A binder for this site has to satisfy two kinds of surface at once. One part of the target is greasy and wants close nonpolar contact, while the parts around it carry charges that must be paired or avoided. The target is the preprotein translocase subunit SecB from Acidithiobacillus, a bacterial chaperone that helps keep proteins ready for export. The binder is a small helical protein. All structures and outcomes here come from a structure prediction model's own judgment of the interface; nothing is measured in the lab.

Target sequence: MIKVIEQGLIKASCDIVRPYLQPSLGRALHSKYTPKITPDLDTDTEYAINLHCEARITIAKETTCVLEATHYAKIHVSRDMVDNADMLDKILMVTFPNMLANDARATISRLSIMAGYPQAVLPVQNFAGVFSQLMANRPPVPSPLELSGASHVH

Starting binder sequence: SILEEFKELAERLKEEGADPEQLEFAERVIARAEAEEEAEEEEEEEDEEEESSSSWSSAYIRRALSALYYALDFAARR

The two are predicted to dock like this:
């Protein structure tokens, strides 16, 4: 069981370097999504997920507008979920980042319109692909016995 | 060791310009792990029968490592 304790927008910014006056040749939209996962220091049942999105609009290869949004969720997970490590990793690294990215795309879309630009529609980020690649390349997680016995992984 | 792995990850995160919040988390995890090692040494000197134990479960340690590796992957993507 997973319960969302809180969820919201914590940053929205719009930096208009050059106003949009008319359709221009060479217009491009660049985006970067940056998820962050912060386990609670005092319990293994609470997690914070932040998703920062930056959208940069260029005209003739010069940056003319920068839009930013950061959304977050704070969640509580049941003991059963904590013990199911693979499922929880996927929830933290795929499910919630996707949800927050949807929120960020909506925020960026609104910010672009407020900036007087054509509506910016950001592409979907493939968090599932990143997660799969990370799991394939990650060192083995120490067994519960190794962790509880003060054993260490190099 | 787990402590050395956290330290290495923290240094790599700093080199890649990771978010200050992620760096602070890594530093707090390292500080706590160091305190637990210091307490473990004292426990061994005073009471050899009592097993030293961490205030962290194995699930938490795994999760903290996963969170830092995830952050590093995205920082490296630029």
């Amino acid at each position: 069981m997973i319960k969302v304790i809180e969820q919201g927008l914590i940053k929205a910014s719009c930096d208009i370097v050059r106003p949009y006056l008319q359709p221009s040749l060479g217009r491009a939209l660049h985006s970067k999504y940056t998820p962050k996962i912060t386990p609670d220091l005092d319990t293994d049942t609470e997690y914070a997920i932040n998703l920062h999105c930056e959208a940069r609009i260029t005209i003739a290869k010069e940056t003319t507008c920068v839009l930013e949004a950061t959304h977050y969720a704070k969640i509580h997970v049941s003991r059963d979920m904590v013990d199911n490590a693979d499922m929880l990793d996927k929830i933290l690294m795929v499910t919630f980042p996707n949800m927050l990215a949807n929120d960020a795309r909506a925020t960026i879309s609104r910010l672009s319109i407020m900036a007087g630009y054509p509506q910016a529609v950001l592409p979907v980020q493939n968090f599932a692909g990143v997660f799969s690649q990370l799991m394939a390349n990650r060192p083995p997680v120490p067994s519960p016995l190794e962790l509880s016995g003060a054993s260490h992984v190099h | 060791s787990i402590l050395e792995e956290f330290k290495e990850l923290a240094e790599r995160l700093k080199e890649e310009g990771a978010d200050p919040e992620q760096l602070e988390f890594a530093e707090r995890v390292i500080a706590r792990a160091e305190a637990e090692e210091e307490a473990e040494e004292e426990e061994e000197e005073e009471d050899e029968e009592e097993e030293s134990s961490s205030s962290w479960s194995s699930a938490y340690i795994r999760r903290a490592l996963s969170a830092l590796y995830y952050a590093l992957d995205f920082a490296a993507r630029r």

On the target, a strand running from K32 to P39 offers lysines alternating with nonpolar side chains. It leads into a loop, D40 to D44, that is rich in aspartate but has L41 in its middle. Beside the strand, helices supply a nonpolar patch, including L88, L92, M93, F127, V130 and L134, with the acids D86 and D89 close by.

The starting binder meets this surface mainly with its second and third helices. On helix 3, its Y70 and F74 lie against the nonpolar patch, while its R62 and R63 pair with the target's acids. On helix 2, its F25 covers T38, P39 and L41, and its R32 pairs with D42. Its D19 and E21 answer the target's K36. Each candidate below changes one binder residue in the best design so far.

## Candidate 1: D73H

The mutation D73H replaces an acid on the binder's helix 3 with a ring. It is predicted to bind more tightly than the starting design, so H73 is carried forward. Before the change, D73 only grazes the target's V130; afterwards, H73 rests firmly against it. A likely reason is that a nonpolar valine is a better neighbor for a ring than for a charged acid.

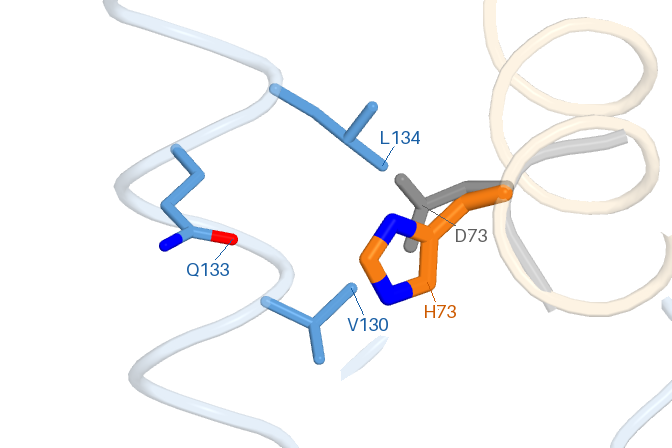
D73H near the target's V130, Q133 and L134, with the old side chain in gray, the new one in orange and the target's residues in blue. Each close-up shows one of several predicted models, with close polar atoms joined by dashes; some don't hold up in repeat predictions, and the text doesn't count them.

## Candidate 2: Y69R

Y69R puts a long, positively charged side chain on helix 3, near the edge of the interface. The calculation sees no real change, and Y69 stays. The tyrosine lightly touches the target's L134 and P139, whereas R69 settles against P139 alone. Nearby, the binder's S66 gives up its hydrogen bond with the target's R138. The modest gain and the modest loss may roughly cancel.

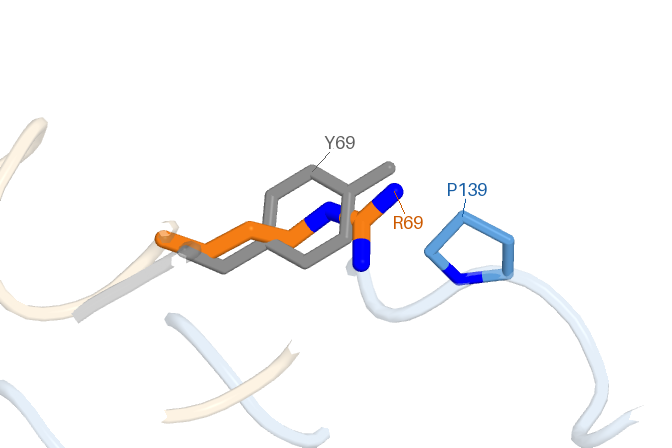
Y69R beside the target's P139.

## Candidate 3: E50H

E50H alters the loop between the binder's helices 2 and 3. Predicted affinity is level with the best design so far, which remains D73H alone. Neither E50 nor H50 keeps a lasting contact with the target, which fits the flat result. The one recorded difference lies elsewhere: the binder's R63 loses a hydrogen bond with the backbone of the target's V82.

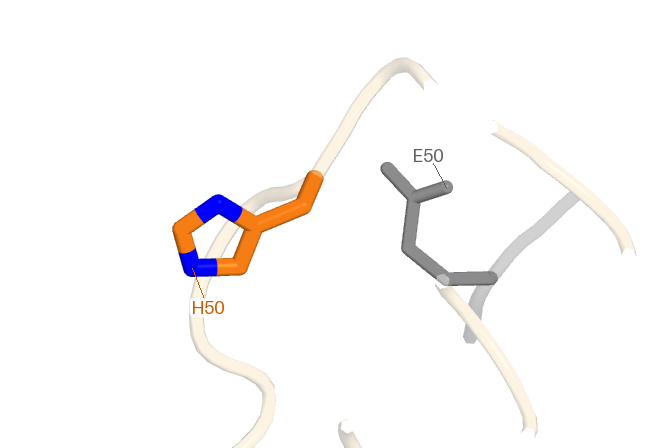
E50H, with the old binder laid onto the new pose and no target residue close enough to be drawn.

## Candidate 4: Y70L

Y70L swaps an aromatic side chain for a smaller, branched one in the middle of helix 3. The predicted effect is neutral, and the tyrosine is kept. Y70 lies against the target's P35, I37, M93 and L134 and also hydrogen-bonds to the backbone of M93. L70 keeps all four nonpolar contacts but not the hydrogen bond, and the binder's F74 loses its contact with the target's F127. The preserved nonpolar contact probably accounts for much of the tolerance.

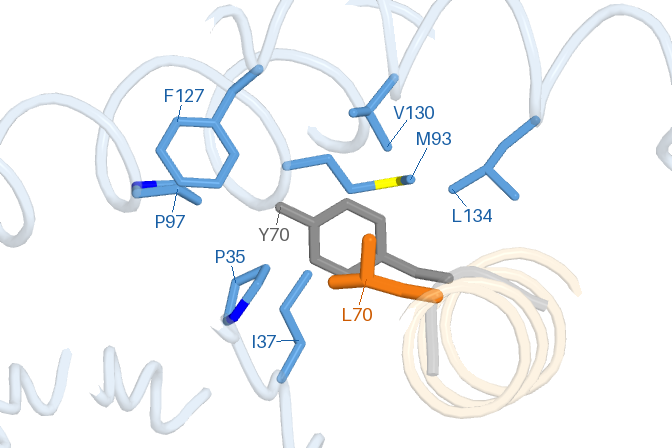
Y70L among the target's P35, I37, M93, P97, F127, V130 and L134.

## Candidate 5: S52F

S52F introduces a large aromatic side chain into the same loop as E50. It is neither favored nor disfavored by the calculation, so S52 remains. Serine has no lasting contact with the target here, and phenylalanine finds none either. Added bulk presumably brings little when there is no target surface within reach.

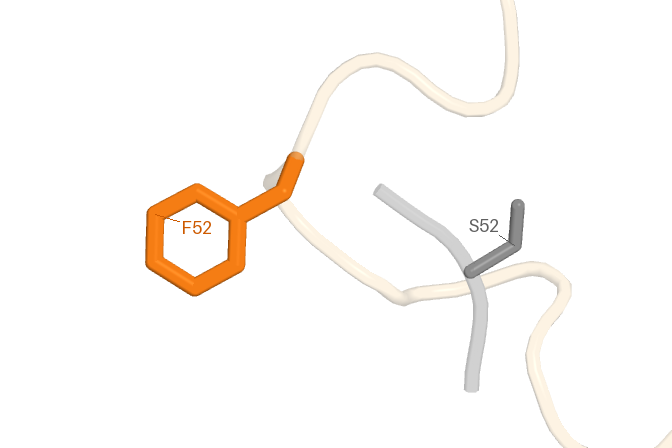
S52F, with the old binder laid onto the new pose and no target residue close enough to be drawn.

## Candidate 6: E5A

E5A trims a charged side chain on the binder's helix 1 to a methyl group. Predicted affinity does not move, and E5 is retained. The glutamate makes only slight contact with the target's P139, and the alanine makes none that lasts. Since the original contact is so small, its loss would be expected to matter little.

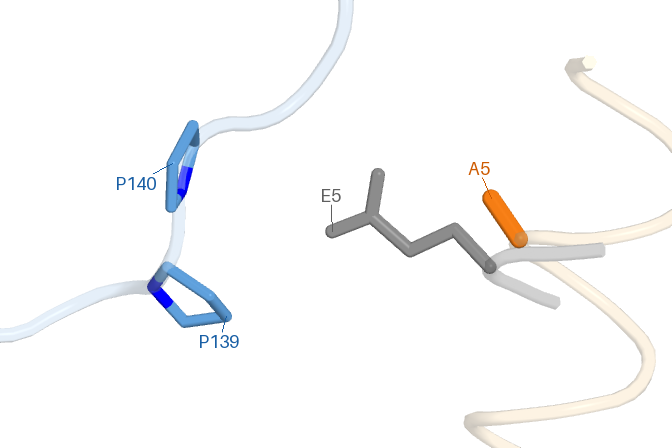
E5A near the target's P139 and P140.

## Candidate 7: A64I

A64I enlarges a small nonpolar side chain on helix 3, on the part of the binder facing the target's loop. This candidate is predicted to bind more tightly, and I64 joins H73 in the best design so far. A64 has no lasting contact with the target, while I64 just reaches L41. Around it, the binder's V29 and W56 both come to rest against L41, although R28 moves off it. The extra nonpolar bulk may help to gather greasy side chains around that leucine.

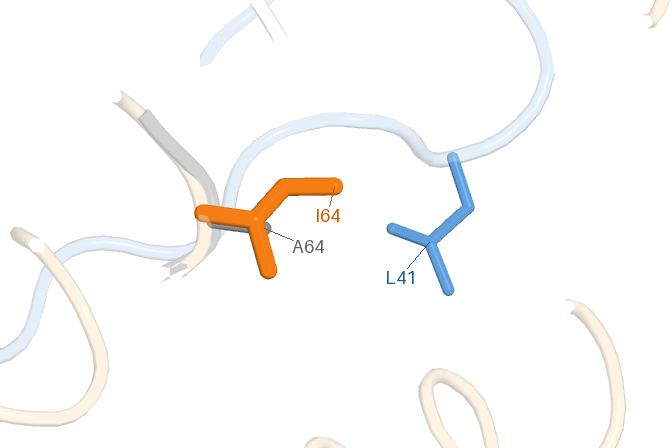
A64I facing the target's L41.

## Candidate 8: E40W

E40W places the largest natural side chain near the end of the binder's helix 2. The outcome is a tie with the best design so far, and E40 stays. The glutamate has a faint contact with the target's S148; the tryptophan instead lies against P144 and L147, close to the target's C-terminal end. The contacts alone do not explain why this added nonpolar surface earns no predicted gain.

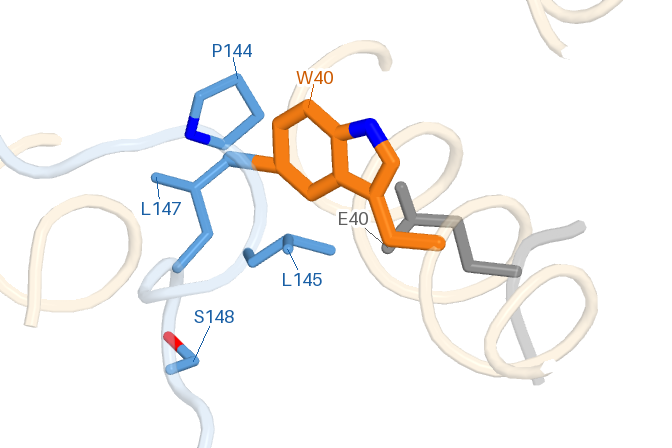
E40W near the target's P144, L145, L147 and S148.

## Candidate 9: E37D

E37D shortens an acidic side chain on helix 2 without changing its charge. The calculation rates it as equivalent, and the glutamate is kept. Neither version holds a lasting contact with the target. Elsewhere, the binder's D19 loses its close packing with the target's K36. So conservative a change, made away from any steady contact, would be expected to have little effect.

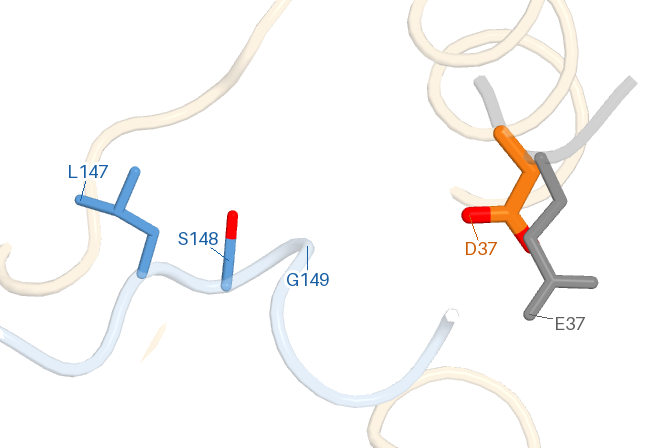
E37D in the neighborhood of the target's L147, S148 and G149.

## Candidate 10: F74M

F74M exchanges an aromatic side chain for a flexible nonpolar one near the end of helix 3. It is predicted to bind more weakly, so F74 stays. The phenylalanine touches the target's P35, F127 and V130, but M74 holds only P35. The binder's H73 also loses its contact with V130. Methionine is still nonpolar, which suggests that greasiness alone is not enough here and that the aromatic ring matters.

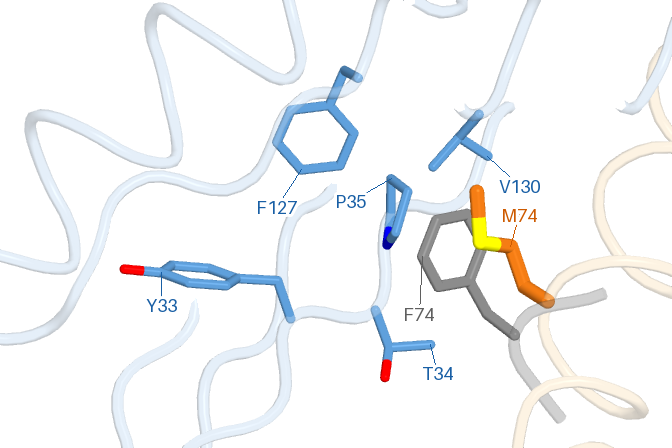
F74M by the target's Y33, T34, P35, F127 and V130.

## Candidate 11: R62K

R62K keeps the positive charge on helix 3 but changes the group that carries it. Predicted affinity is unchanged, and the arginine remains in place. R62 pairs with the target's D86 and lies against R138 and V141, while K62 has no lasting contact at all. Losing that salt bridge might be expected to cost something. One possible offset is that R62 also sits close to R138, whose like charge should repel it.

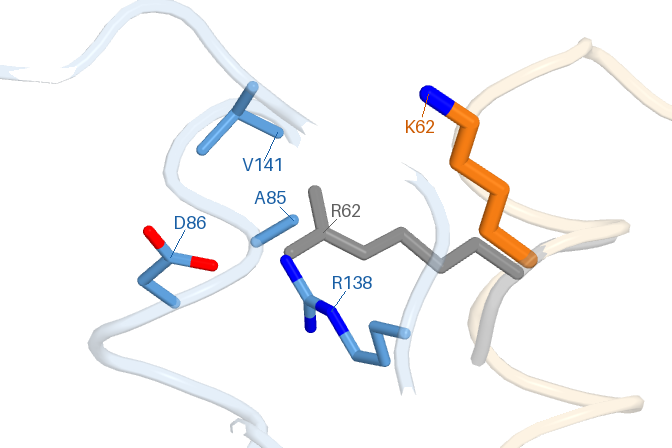
R62K near the target's A85, D86, R138 and V141.

## Candidate 12: R32K

R32K makes the same kind of swap on helix 2, opposite the target's acidic loop. The predicted effect is again neutral, and R32 is retained. Both side chains form a salt bridge with the target's D42. Arginine adds a hydrogen bond with the backbone of L41; lysine lies against L41 instead, and the binder's Y60 gains a hydrogen bond with the backbone of T43. Keeping the positive charge opposite D42 is probably what makes the two interchangeable.

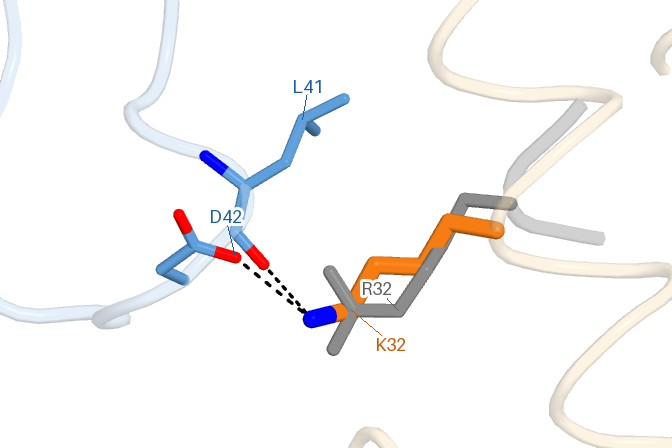
R32K facing the target's L41 and D42.

## Candidate 13: Y69F

Y69F returns to the position tried in Y69R, this time removing only the tyrosine's hydroxyl group. The calculation finds nothing to separate it from the best design so far, and Y69 is kept. Both rings rest against the target's P139. The hydroxyl seems to contribute little here, since the recorded contact is the same without it.

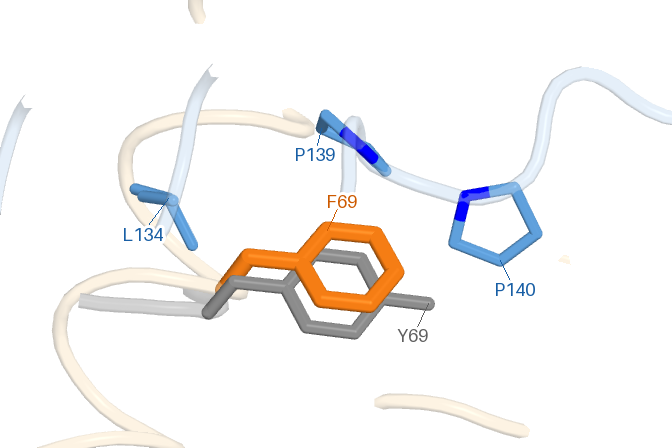
Y69F near the target's L134, P139 and P140.

## Candidate 14: Y60H

Y60H replaces a large aromatic side chain with a smaller, more polar ring at the start of helix 3. It is favored by the calculation, and H60 is carried forward with H73 and I64. Y60 lies against the target's P39, D44 and Y47 and hydrogen-bonds to the backbone of D40. H60 keeps that hydrogen bond, adds one with the backbone of T43, and rests against L41, T43 and D44.

The binder's arginines shift too. R62 gains contact with A85 and a salt bridge with D89, while R63 also reaches A85 but loses a hydrogen bond with Y47. A compact polar ring may simply suit this polar loop better than tyrosine does.

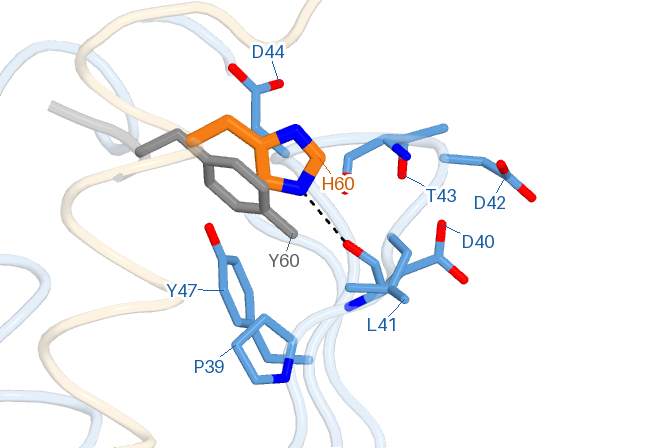
Y60H at the target's P39, D40, L41, D42, T43, D44 and Y47.

## Candidate 15: E48K

E48K reverses a charge in the binder's loop between helices 2 and 3. Predicted affinity stays where it was, and E48 remains. Neither side chain has a lasting contact with the target, so even a full change of sign has nothing nearby to act on directly. The only recorded gain is at the binder's I61, which comes to rest against the target's L147.

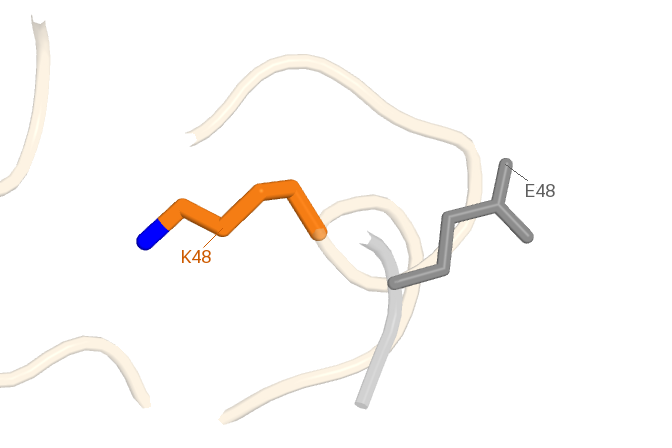
E48K, with the old binder laid onto the new pose and no target residue close enough to be drawn.

## Candidate 16: F25Y

F25Y adds a hydroxyl group to an aromatic ring on helix 2. The candidate comes out even with the best design so far, and F25 stays. Both rings cover the target's T38, P39 and L41, and Y25 also hydrogen-bonds to the backbone of P39. At the same time, the binder's V29 and I64 lose their contacts with L41. The new polar contact may be offset by those nonpolar losses.

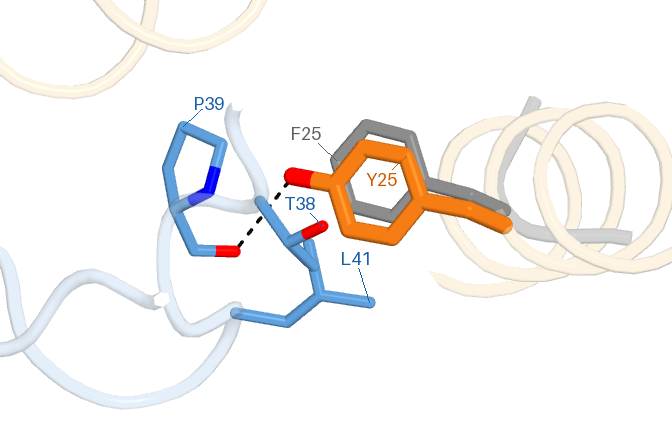
F25Y over the target's T38, P39 and L41.

## Candidate 17: I64T

I64T revisits the position changed in A64I, replacing isoleucine with a smaller side chain that carries a hydroxyl group. It is disfavored by the calculation, and I64 is kept. The isoleucine rests against the target's P39 and L41; the threonine has only a light touch on P39, and the binder's V29 also leaves L41.

New contacts do appear elsewhere on the binder: I2 with P142, I61 with L147, and R63 with the backbone of V82. They do not rescue the prediction. The likely reason is that L41 and P39 call for a nonpolar partner.

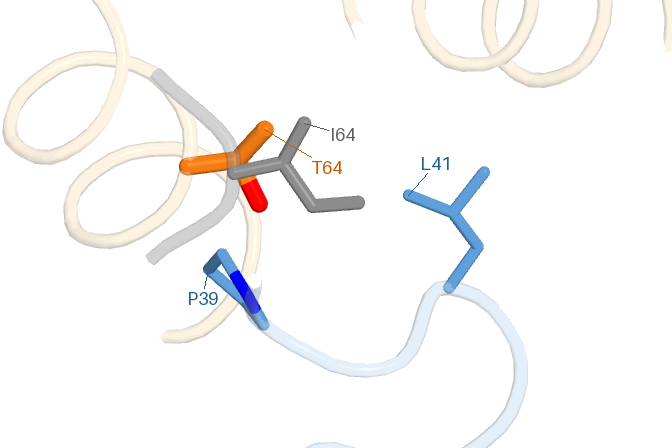
I64T facing the target's P39 and L41.

## Candidate 18: F74Q

F74Q puts a polar, uncharged side chain where F74M tried a nonpolar one. Predicted affinity is lower, and the phenylalanine stays. Like M74, Q74 keeps contact with the target's P35 but loses F127 and V130. The binder's H73 again leaves V130, and R62 loses its salt bridge with D89, while I61 gains contact with L147. A polar side chain is probably a poor match for this nonpolar patch.

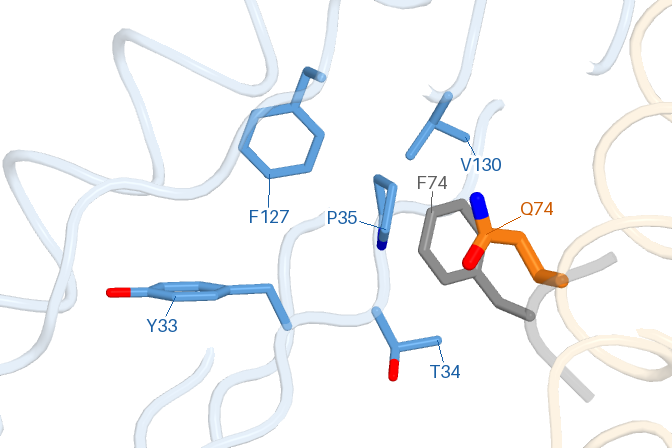
F74Q by the target's Y33, T34, P35, F127 and V130.

## Candidate 19: S66L

S66L replaces a small polar side chain on helix 3 with a larger nonpolar one. The calculation places it level with the best design so far, and S66 is retained. Serine hydrogen-bonds with the target's D89, whereas L66 lies against M135 and V141. Around it, the binder's R62 loses its salt bridge with D86, and R63 trades contact with A85 for a hydrogen bond with the backbone of V82. The new nonpolar contact may be paid for by the weakened polar network.

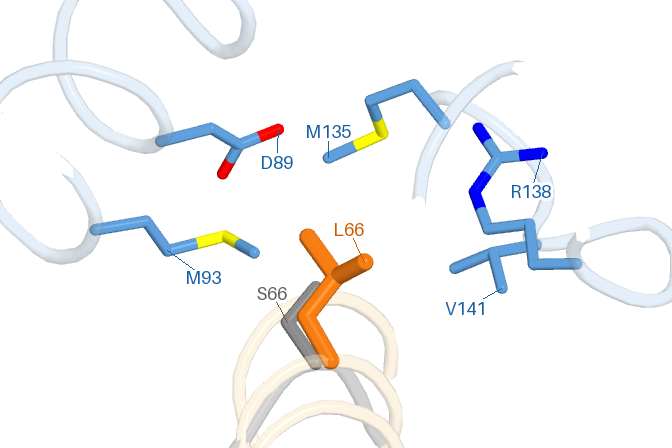
S66L near the target's D89, M93, M135, R138 and V141.

## The best design overall

The best design overall is the one reached with Y60H. It carries three mutations, D73H + A64I + Y60H, and is predicted to bind far more tightly than the starting design. The model is confident in the interface it draws, but whether the protein really binds remains unknown.

Final binder sequence: SILEEFKELAERLKEEGADPEQLEFAERVIARAEAEEEAEEEEEEEDEEEESSSSWSSAHIRRILSALYYALHFAARR

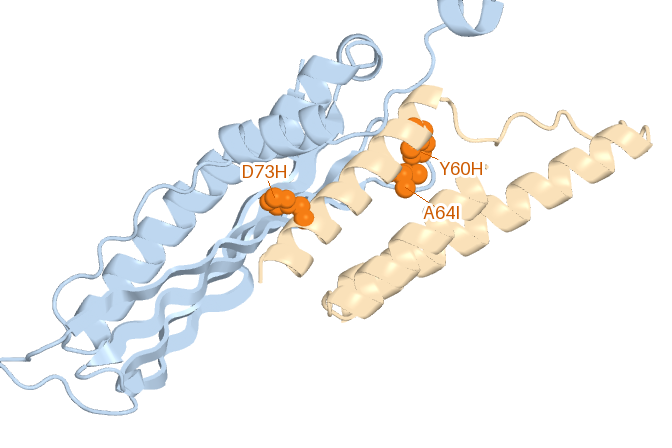
The whole final complex, with the target in pale blue, the binder in pale orange, and the side chains that differ from the start, H60, I64 and H73, as orange spheres.

## What this target wants from a binder

The predictions favor a binder whose third helix carries the core of the interface. The clearest requirement is at position 74. Phenylalanine there reaches the target's P35, F127 and V130, and both methionine and glutamine are predicted to be worse. An aromatic side chain is the choice to keep, and smaller flexible or polar replacements are best avoided. Next to it, at position 73, histidine is preferred to aspartate beside V130. That single swap cannot tell whether adding the ring or removing the acid matters more.

Around the target's L41, the predictions favor nonpolar bulk. At position 64, isoleucine is preferred to both alanine and threonine, so neither a very small nor a polar side chain looks suitable. F25 also covers this region, and tyrosine does equally well there. At position 60, which faces the loop from D40 to D44, a compact polar ring is favored over tyrosine, though the nearby arginines shift in the same model and may share in the effect.

Positive charge suits the target's acids, and R32, R62 and R63 all supply it. Lysine is tolerated at 32, where it keeps the salt bridge with D42. It is also tolerated at 62, even though its contacts disappear, so the contact there does not look essential. R63 is never varied, and its importance rests on its contacts alone. The same is true of D19 and E21, which pair with K36.

Other positions leave more freedom. Leucine can stand in for Y70 as long as it fills the same nonpolar space. Position 69 accepts tyrosine, phenylalanine or arginine, and position 66 accepts serine or leucine. The changes tried at 48, 50 and 52, in the loop away from the target, bring no predicted gain. Nor does tryptophan at 40, despite its new contacts, a reminder that more contact does not always mean tighter predicted binding.